Scientist: This site mixes acidic and basic side chains with small hydrophobic patches, mostly on helices. How does a nanobody cover the greasy parts while giving the charges suitable partners? The target is an HTH hxlR-type domain-containing protein from Rhodocyclales.

Target sequence: MPLRPKPATQPPLPHDCPLEDVLSLLAGAWTVQILWFLRAGPRRFGDLRRDLARVSTKVLTNRLRVMQAHGLLVRQVLPSNPPQVEYSLTALSRELEPVLNSMEAVARRLKQHRPPRQEG

Starting nanobody, numbered sequentially along the chain: EVQLVESGGGLVQPGGSLRLSCAASGSISSIHLMAWYRQAPGKGRELVAGILPRGLTIYADSVKGRFTISRDNAKNTLYLQMNSLRPEDTAVYYCAFIKPIGGGGDYTPYWGQGTLVTVSS

Backbone model:
């Protein structure tokens, strides 16, 4: 019986498993991080920019628009002058919460293997 | 280059049912998300239900158990069966097909013109 390594090309996904659909919802820069910060409640655009310290306005605007179109966020215009926009999670995003929790748990374990930062 | 035509809206009493249809034409290959959204007066547009390419369906909490999304790929038609309708379901319902743009991770939505659903006594 020959032993063969995995093919160099991308392996096929299971045909009857919607994993690719879930992966597509989470795809794109900042998607998981935005979902993570919105777990604490609705946030305005400026709050998300500060949460994601290195994201440009253009990148964040586009990412939020895509996430809204995919049903991960709701965008609500608050009745103020000038009007302010707030983003919050949908029911779909809340169903993804166990995935986010697992990602956080893994990240914390991996961080424990780094040297502590020296604060000045 | 995707044209979407919704139909099936109307006036219905609470507890009633309606079936919305969305006929698609044009360049309908590579659709990433087929969905229904709704917009009530003075409110933002919200997702009601969607289907992803491998068949995963998603629903807003407010409609779970009452609404069913389905598609007929041979007819390029998306459906929304709405049962047990309530006054808070009153809105303009929009069909949307979301396509990827190039390889950059961007998407473009194509929207229908909307169909009005009114639930009242």
């Amino acid at each position: 019986m020959p032993l063969r390594p995995k093919p160099a090309t991308q392996p096929p996904l299971p045909h009857d498993c919607p994993l690719e659909d879930v992966l597509s919802l989470l795809a794109g820069a900042w998607t998981v991080q935005i979902l993570w910060f919105l777990r604490a409640g609705p946030r305005r655009f400026g709050d998300l920019r500060r949460d994601l310290a290195r994201v440009s306005t253009k990148v964040l605007t586009n990412r939020l628009r895509v996430m809204q179109a995919h049903g991960l966020l709701v965008r609500q215009v608050l009745p103020s002058n000038p009007p302010q926009v707030e983003y919050s999670l949908t029911a779909l995003s809340r169903e993804l919460e166990p995935v986010l929790n697992s990602m956080e748990a893994v990240a914390r374990r991996l961080k424990q293997h780094r040297p502590p930062r020296q604060e000045g | 280059e995707v044209q979407l035509v919704e139909s099936g809206g109307g006036l219905v009493q609470p507890g009633g049912s309606l079936r919305l249809s969305c006929a698609a034409s044009g360049s309908i290959s590579s659709i990433h998300l087929m969905a229904w959204y709704r917009q009530a007066p003075g409110k933002g547009r919200e997702l009601v239900a969607g289907i992803l390419p491998r068949g995963l369906t998603i629903y807003a909490d407010s409609v779970k158990g009452r609404f069913t999304i389905s598609r007929d790929n041979a007819k390029n038609t998306l459906y929304l069966q709405m049962n047990s309708l309530r006054p808070e379901d009153t809105a303009v319902y929009y069909c949307a097909f979301i396509k990827p743009i190039g390889g950059g991770g961007d998407y473009t939505p194509y929207w229908g013109q909307g169909t009005l659903v009114t639930v009242s006594s």

Colleague: Every structure and binding effect here comes from prediction, not laboratory measurement. Initially, the binder's CDR2 loop gathers around target Asp21, with its Arg54 forming a salt bridge to target Glu20. Binder His32 and Tyr107 flank target His70, while binder Ile58 rests against target Leu92. Each round modifies the working design, the best so far.

Scientist: What is the expected outcome of G55Y+I98P?

Colleague: Binding is predicted to be much impaired, so we keep the start. Binder Gly55 hydrogen-bonds through its backbone to target Asp21, and Ile98 in CDR3 grazes target Ala69. The variant has no reliable placement. Tyrosine may crowd CDR2, or proline may distort CDR3.

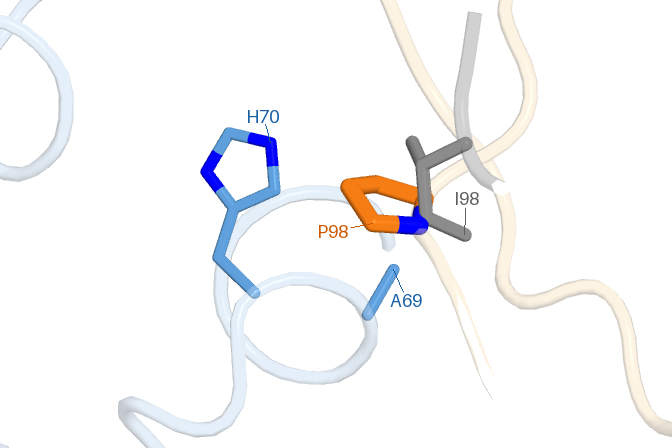
I98P near target Ala69 and His70, with the old side chain gray, the new one orange and target residues blue. In every panel, a dashed line is a polar contact in that particular model; the text goes by what most predictions agree on, which may be fewer bonds.

Scientist: True or false: P53R+L56T would outperform the working design.

Colleague: True in the prediction, and it becomes the working design. In CDR2, Pro53 only brushes target Asp21, whereas Arg53 makes a backbone hydrogen bond to it, plausibly because arginine has the amide hydrogen that proline lacks. Thr56 keeps leucine's packing and backbone bond there and adds a hydrogen bond. Binder Tyr37 also settles against target Ala69, and Gly105 gains a backbone bond to target Arg63. Either swap could be responsible.

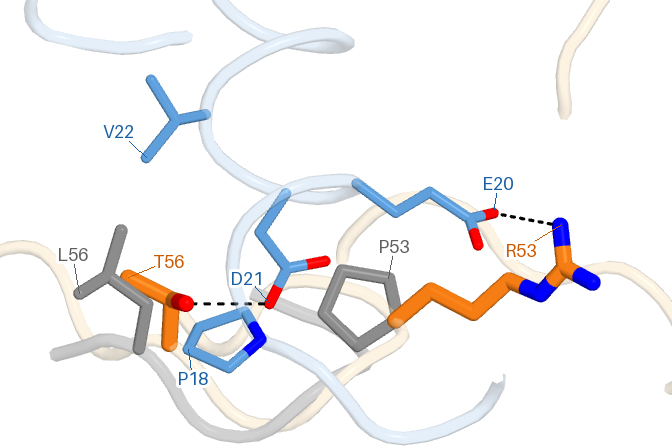
L56T and P53R beside target Pro18, Glu20, Asp21 and Val22.

Scientist: Could I58W+G105L boost predicted binding?

Colleague: No, predicted binding drops sharply, and we discard it. Trp58 in CDR2 spreads beyond target Leu92 onto His70 and Gly71, but Leu105 in CDR3 loses glycine's bond to target Arg63 and just skims Asn62. Binder His32 also loses its hydrogen bond to target His70. The added bulk seems to trade polar bonds for packing that does not compensate.

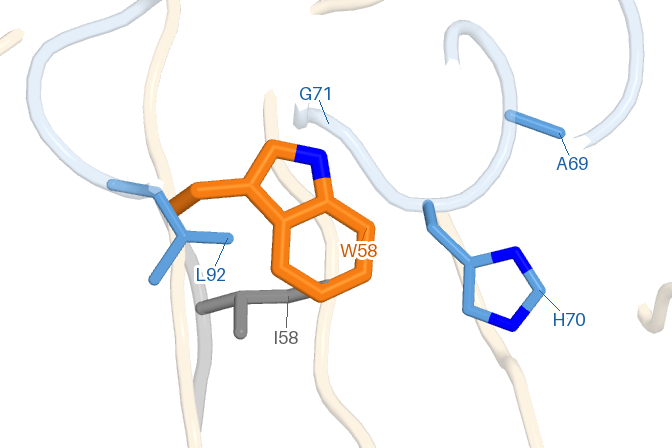
I58W with target Ala69, His70, Gly71 and Leu92.

Scientist: How should G105R+Y107F compare?

Colleague: Binding is expected to be impaired, so the working design stays. In CDR3, Phe107 covers target Val66 and His70 as tyrosine does, but Arg105 gives up the backbone bond to target Arg63. Like charges or lost glycine flexibility could explain that, though the missing tyrosine hydroxyl may also matter.

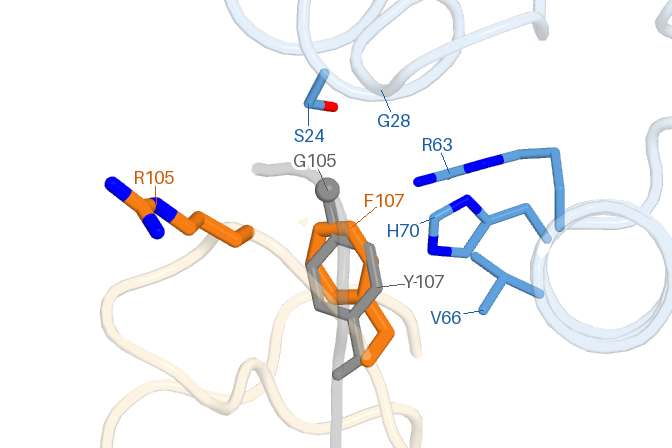
Y107F and G105R with target Ser24, Gly28, Arg63, Val66 and His70.

Scientist: True or false: R53P+I58V would come out ahead.

Colleague: False, it is predicted to fall far behind and is dropped. No dependable pose emerges. Proline cannot donate binder Arg53's backbone bond to target Asp21, and valine has less reach toward target Leu92. The starting design docks with Pro53, which casts some suspicion on Val58.

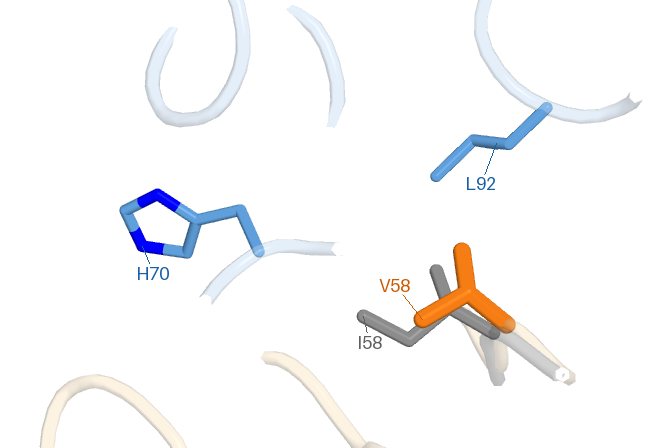
I58V near target His70 and Leu92, with the variant laid onto the earlier design's pose.

Scientist: Could L52P+R53K+R54Y strengthen modelled binding?

Colleague: No, it is predicted to weaken it greatly, and we leave it behind. The original CDR2 residues engage target Glu20, Asp21 and Leu25. The variant docks differently, with Pro52 on target Gln76, Tyr54 on target Val74, and Lys53 without a steady partner. Removing the salt bridge and leucine packing together plausibly unmoors the loop.

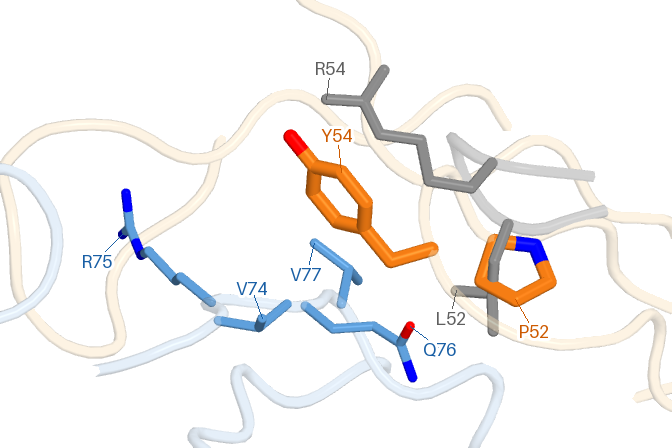
R54Y and L52P near target Val74, Arg75, Gln76 and Val77, with the old binder laid onto the new pose.

Scientist: What is expected of L33Y+L52F+G104S?

Colleague: Computed binding is weaker, so nothing carries forward. Tyr33 in CDR1 packs against target His70 more than leucine does, and Phe52 still covers target Asp21 and Leu25. Ser104 in CDR3 loses glycine's light contacts near target Arg63. The pose shifts, costing binder Arg54 and Gly55 their backbone bonds to Asp21. The larger rings may be pushing CDR2 out of register.

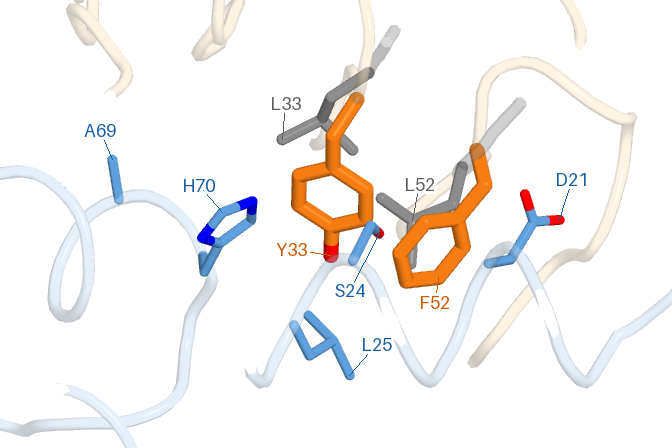
L52F and L33Y with target Asp21, Ser24, Leu25, Ala69 and His70.

Scientist: True or false: T56L+T57K+P109D would beat the working design.

Colleague: False, it is modelled to underperform and is set aside. Binder Leu56 retains the packing and backbone bond at target Asp21 but loses threonine's extra hydrogen bond. Positions 57 in CDR2 and 109 in CDR3 have no steady target contact before or after, so the contacts cannot reveal their part.

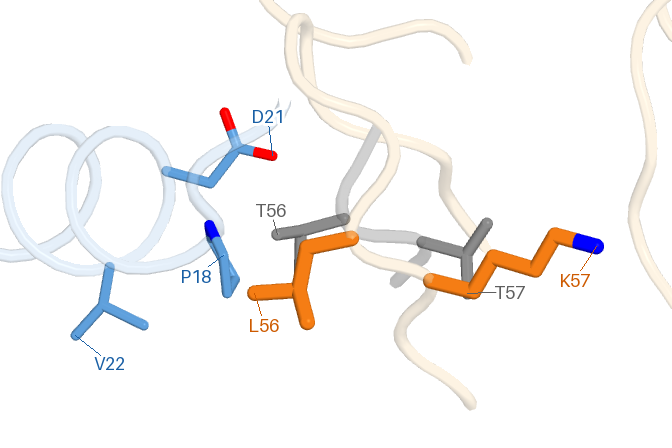
T56L and T57K near target Pro18, Asp21 and Val22.

Scientist: Could R53K+T56L+I98L improve predicted binding?

Colleague: Yes, it is expected to, and this becomes the working design. Binder Lys53 only grazes target Glu20 and Asp21, losing arginine's backbone bond, and Leu56 again forgoes threonine's extra bond. Leu98 brushes target His70, where isoleucine has no steady contact, and binder Ile58 now packs there too. A better fit around His70 may contribute, but the contacts explain this only partly. Threonine's extra bond is evidently dispensable.

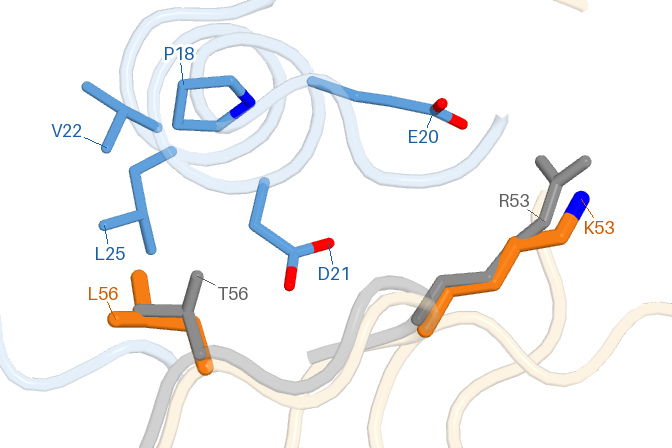
T56L and R53K with target Pro18, Glu20, Asp21, Val22 and Leu25.

Scientist: What is the outlook for H32P+L52F?

Colleague: Predicted binding is far poorer, so we pass on it. No convincing pose remains. Proline removes the CDR1 imidazole that packs and hydrogen-bonds with target His70, while phenylalanine puts a larger side chain where binder Leu52 meets target Asp21 and Leu25. An earlier Phe52 variant still docks, so Pro32 is the stronger suspect.

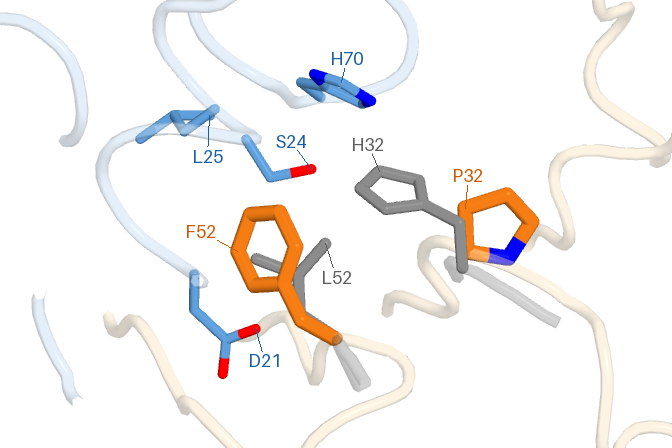
L52F and H32P with target Asp21, Ser24, Leu25 and His70.

Scientist: True or false: L33I+G55H would do better.

Colleague: False, it is expected to do much worse, and the working design holds. The complex is too uncertain to assign new contacts. Binder Leu33 only skims target Ala69 and His70, whereas Gly55 bonds to target Asp21. That backbone geometry may require glycine, although isoleucine's branching could also disturb CDR1.

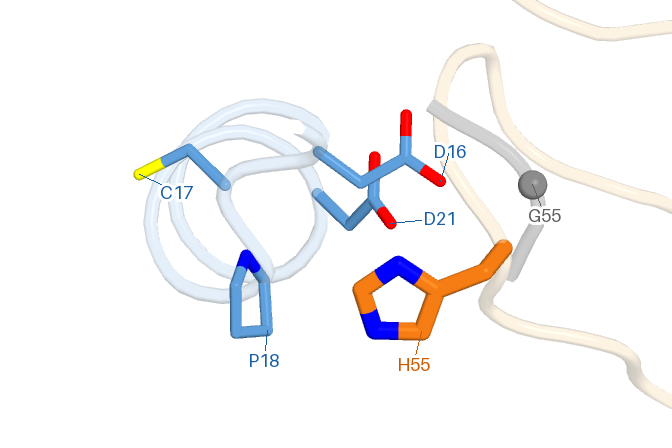
G55H near target Asp16, Cys17, Pro18 and Asp21.

Scientist: Could L52S+K53Y tighten computed binding?

Colleague: No, it is predicted to loosen it severely and is not kept. The variant finds no settled position. Serine lacks binder Leu52's hydrophobic reach toward target Leu25, and tyrosine replaces a positive charge near target Glu20 and Asp21 with a bulky ring. Either could matter.

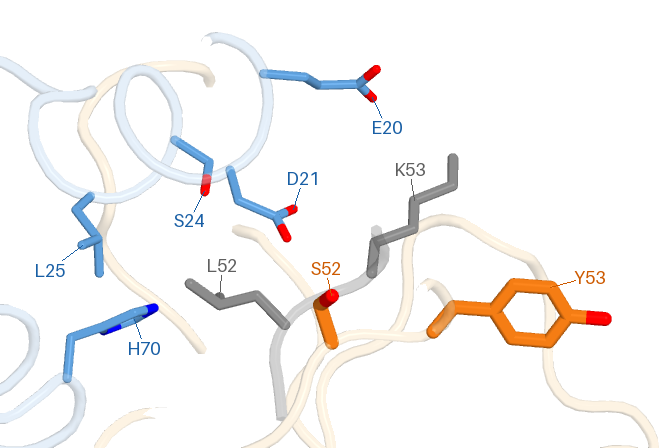
L52S and K53Y near target Glu20, Asp21, Ser24, Leu25 and His70, with the variant laid onto the earlier design's pose.

Scientist: How is L56K+L98A expected to fare?

Colleague: Far worse in the prediction, so we retain both leucines. There is no trustworthy pose. Lysine might seem a natural partner for target Asp21, but binder Leu56 engages it through backbone and packing, which a flexible charged chain may support poorly. Ala98 also shortens the side chain that reaches target His70.

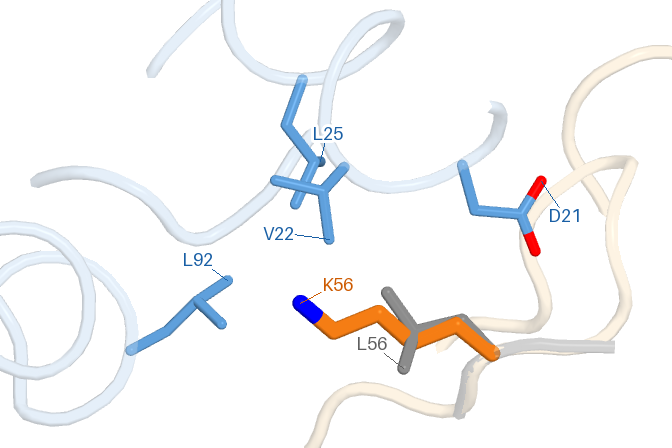
L56K near target Asp21, Val22, Leu25 and Leu92, with the variant laid onto the earlier design's pose.

Scientist: True or false: G55H+I58V would surpass the working design.

Colleague: False, it is predicted to trail badly and is discarded. The docking is unresolved. Histidine replaces the binder glycine bonded to target Asp21, and valine trims the isoleucine spanning target His70 and Leu92. Both swaps also appear in earlier variants without a clear pose, but neither appears alone.

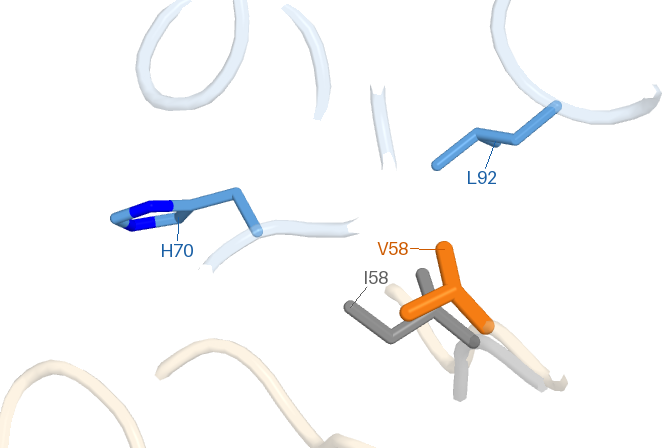
I58V beside target His70 and Leu92, with the variant laid onto the earlier design's pose.

Scientist: Could L56H+Y107K enhance predicted binding?

Colleague: No, modelled binding falls steeply, and the working design stands. Again no credible pose forms. His56 puts a ring where leucine fits against target Asp21, and Lys107 replaces the aromatic cover over target Val66 and His70 with a charge, probably a poor match for that patch.

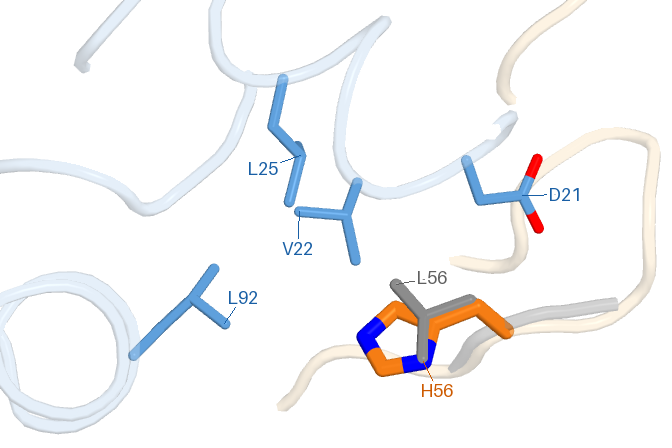
L56H near target Asp21, Val22, Leu25 and Leu92, with the variant laid onto the earlier design's pose.

Scientist: Which design is best overall?

Colleague: The one from round nine, which differs from the start by P53K+I98L. It is predicted to bind far better than the start, with moderate confidence in its interface.

Final sequence: EVQLVESGGGLVQPGGSLRLSCAASGSISSIHLMAWYRQAPGKGRELVAGILKRGLTIYADSVKGRFTISRDNAKNTLYLQMNSLRPEDTAVYYCAFLKPIGGGGDYTPYWGQGTLVTVSS

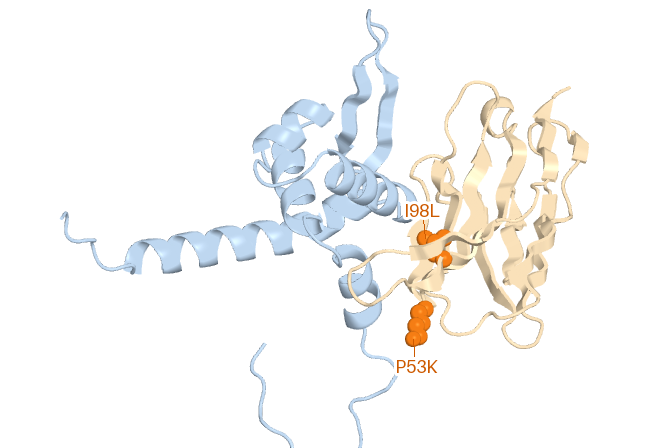
The whole final complex, with the target pale blue, the binder pale orange and side chains that differ from the start as orange spheres.

Scientist: So what does this target want from a binder?

Colleague: The predictions favor a CDR2 backbone that hydrogen-bonds to target Asp21 through positions 54 to 56, with Gly55 preserved and Arg54 paired with target Glu20. The improved designs have lysine or arginine at 53 and leucine or threonine at 56. Medium aliphatic side chains suit the neighboring patches, with binder Leu52 on target Leu25 and Ile58 on target His70 and Leu92.

Around target His70, they favor binder His32, an aromatic Tyr107 that also covers target Val66, and Leu98 nearby. In CDR3, Gly104 and Gly105 offer their backbones to target Arg63, while Asp106 adds a salt bridge to it and a hydrogen bond to target Asn62. Framework Tyr37 and Asp61 hold target Ala69 and Ala91.

Because the swaps come in groups, the warnings are inferences. The predictions disfavor replacing those glycines, resizing binder positions 52 or 58, introducing proline at contact positions, and putting charge where a side chain packs against a hydrophobic patch.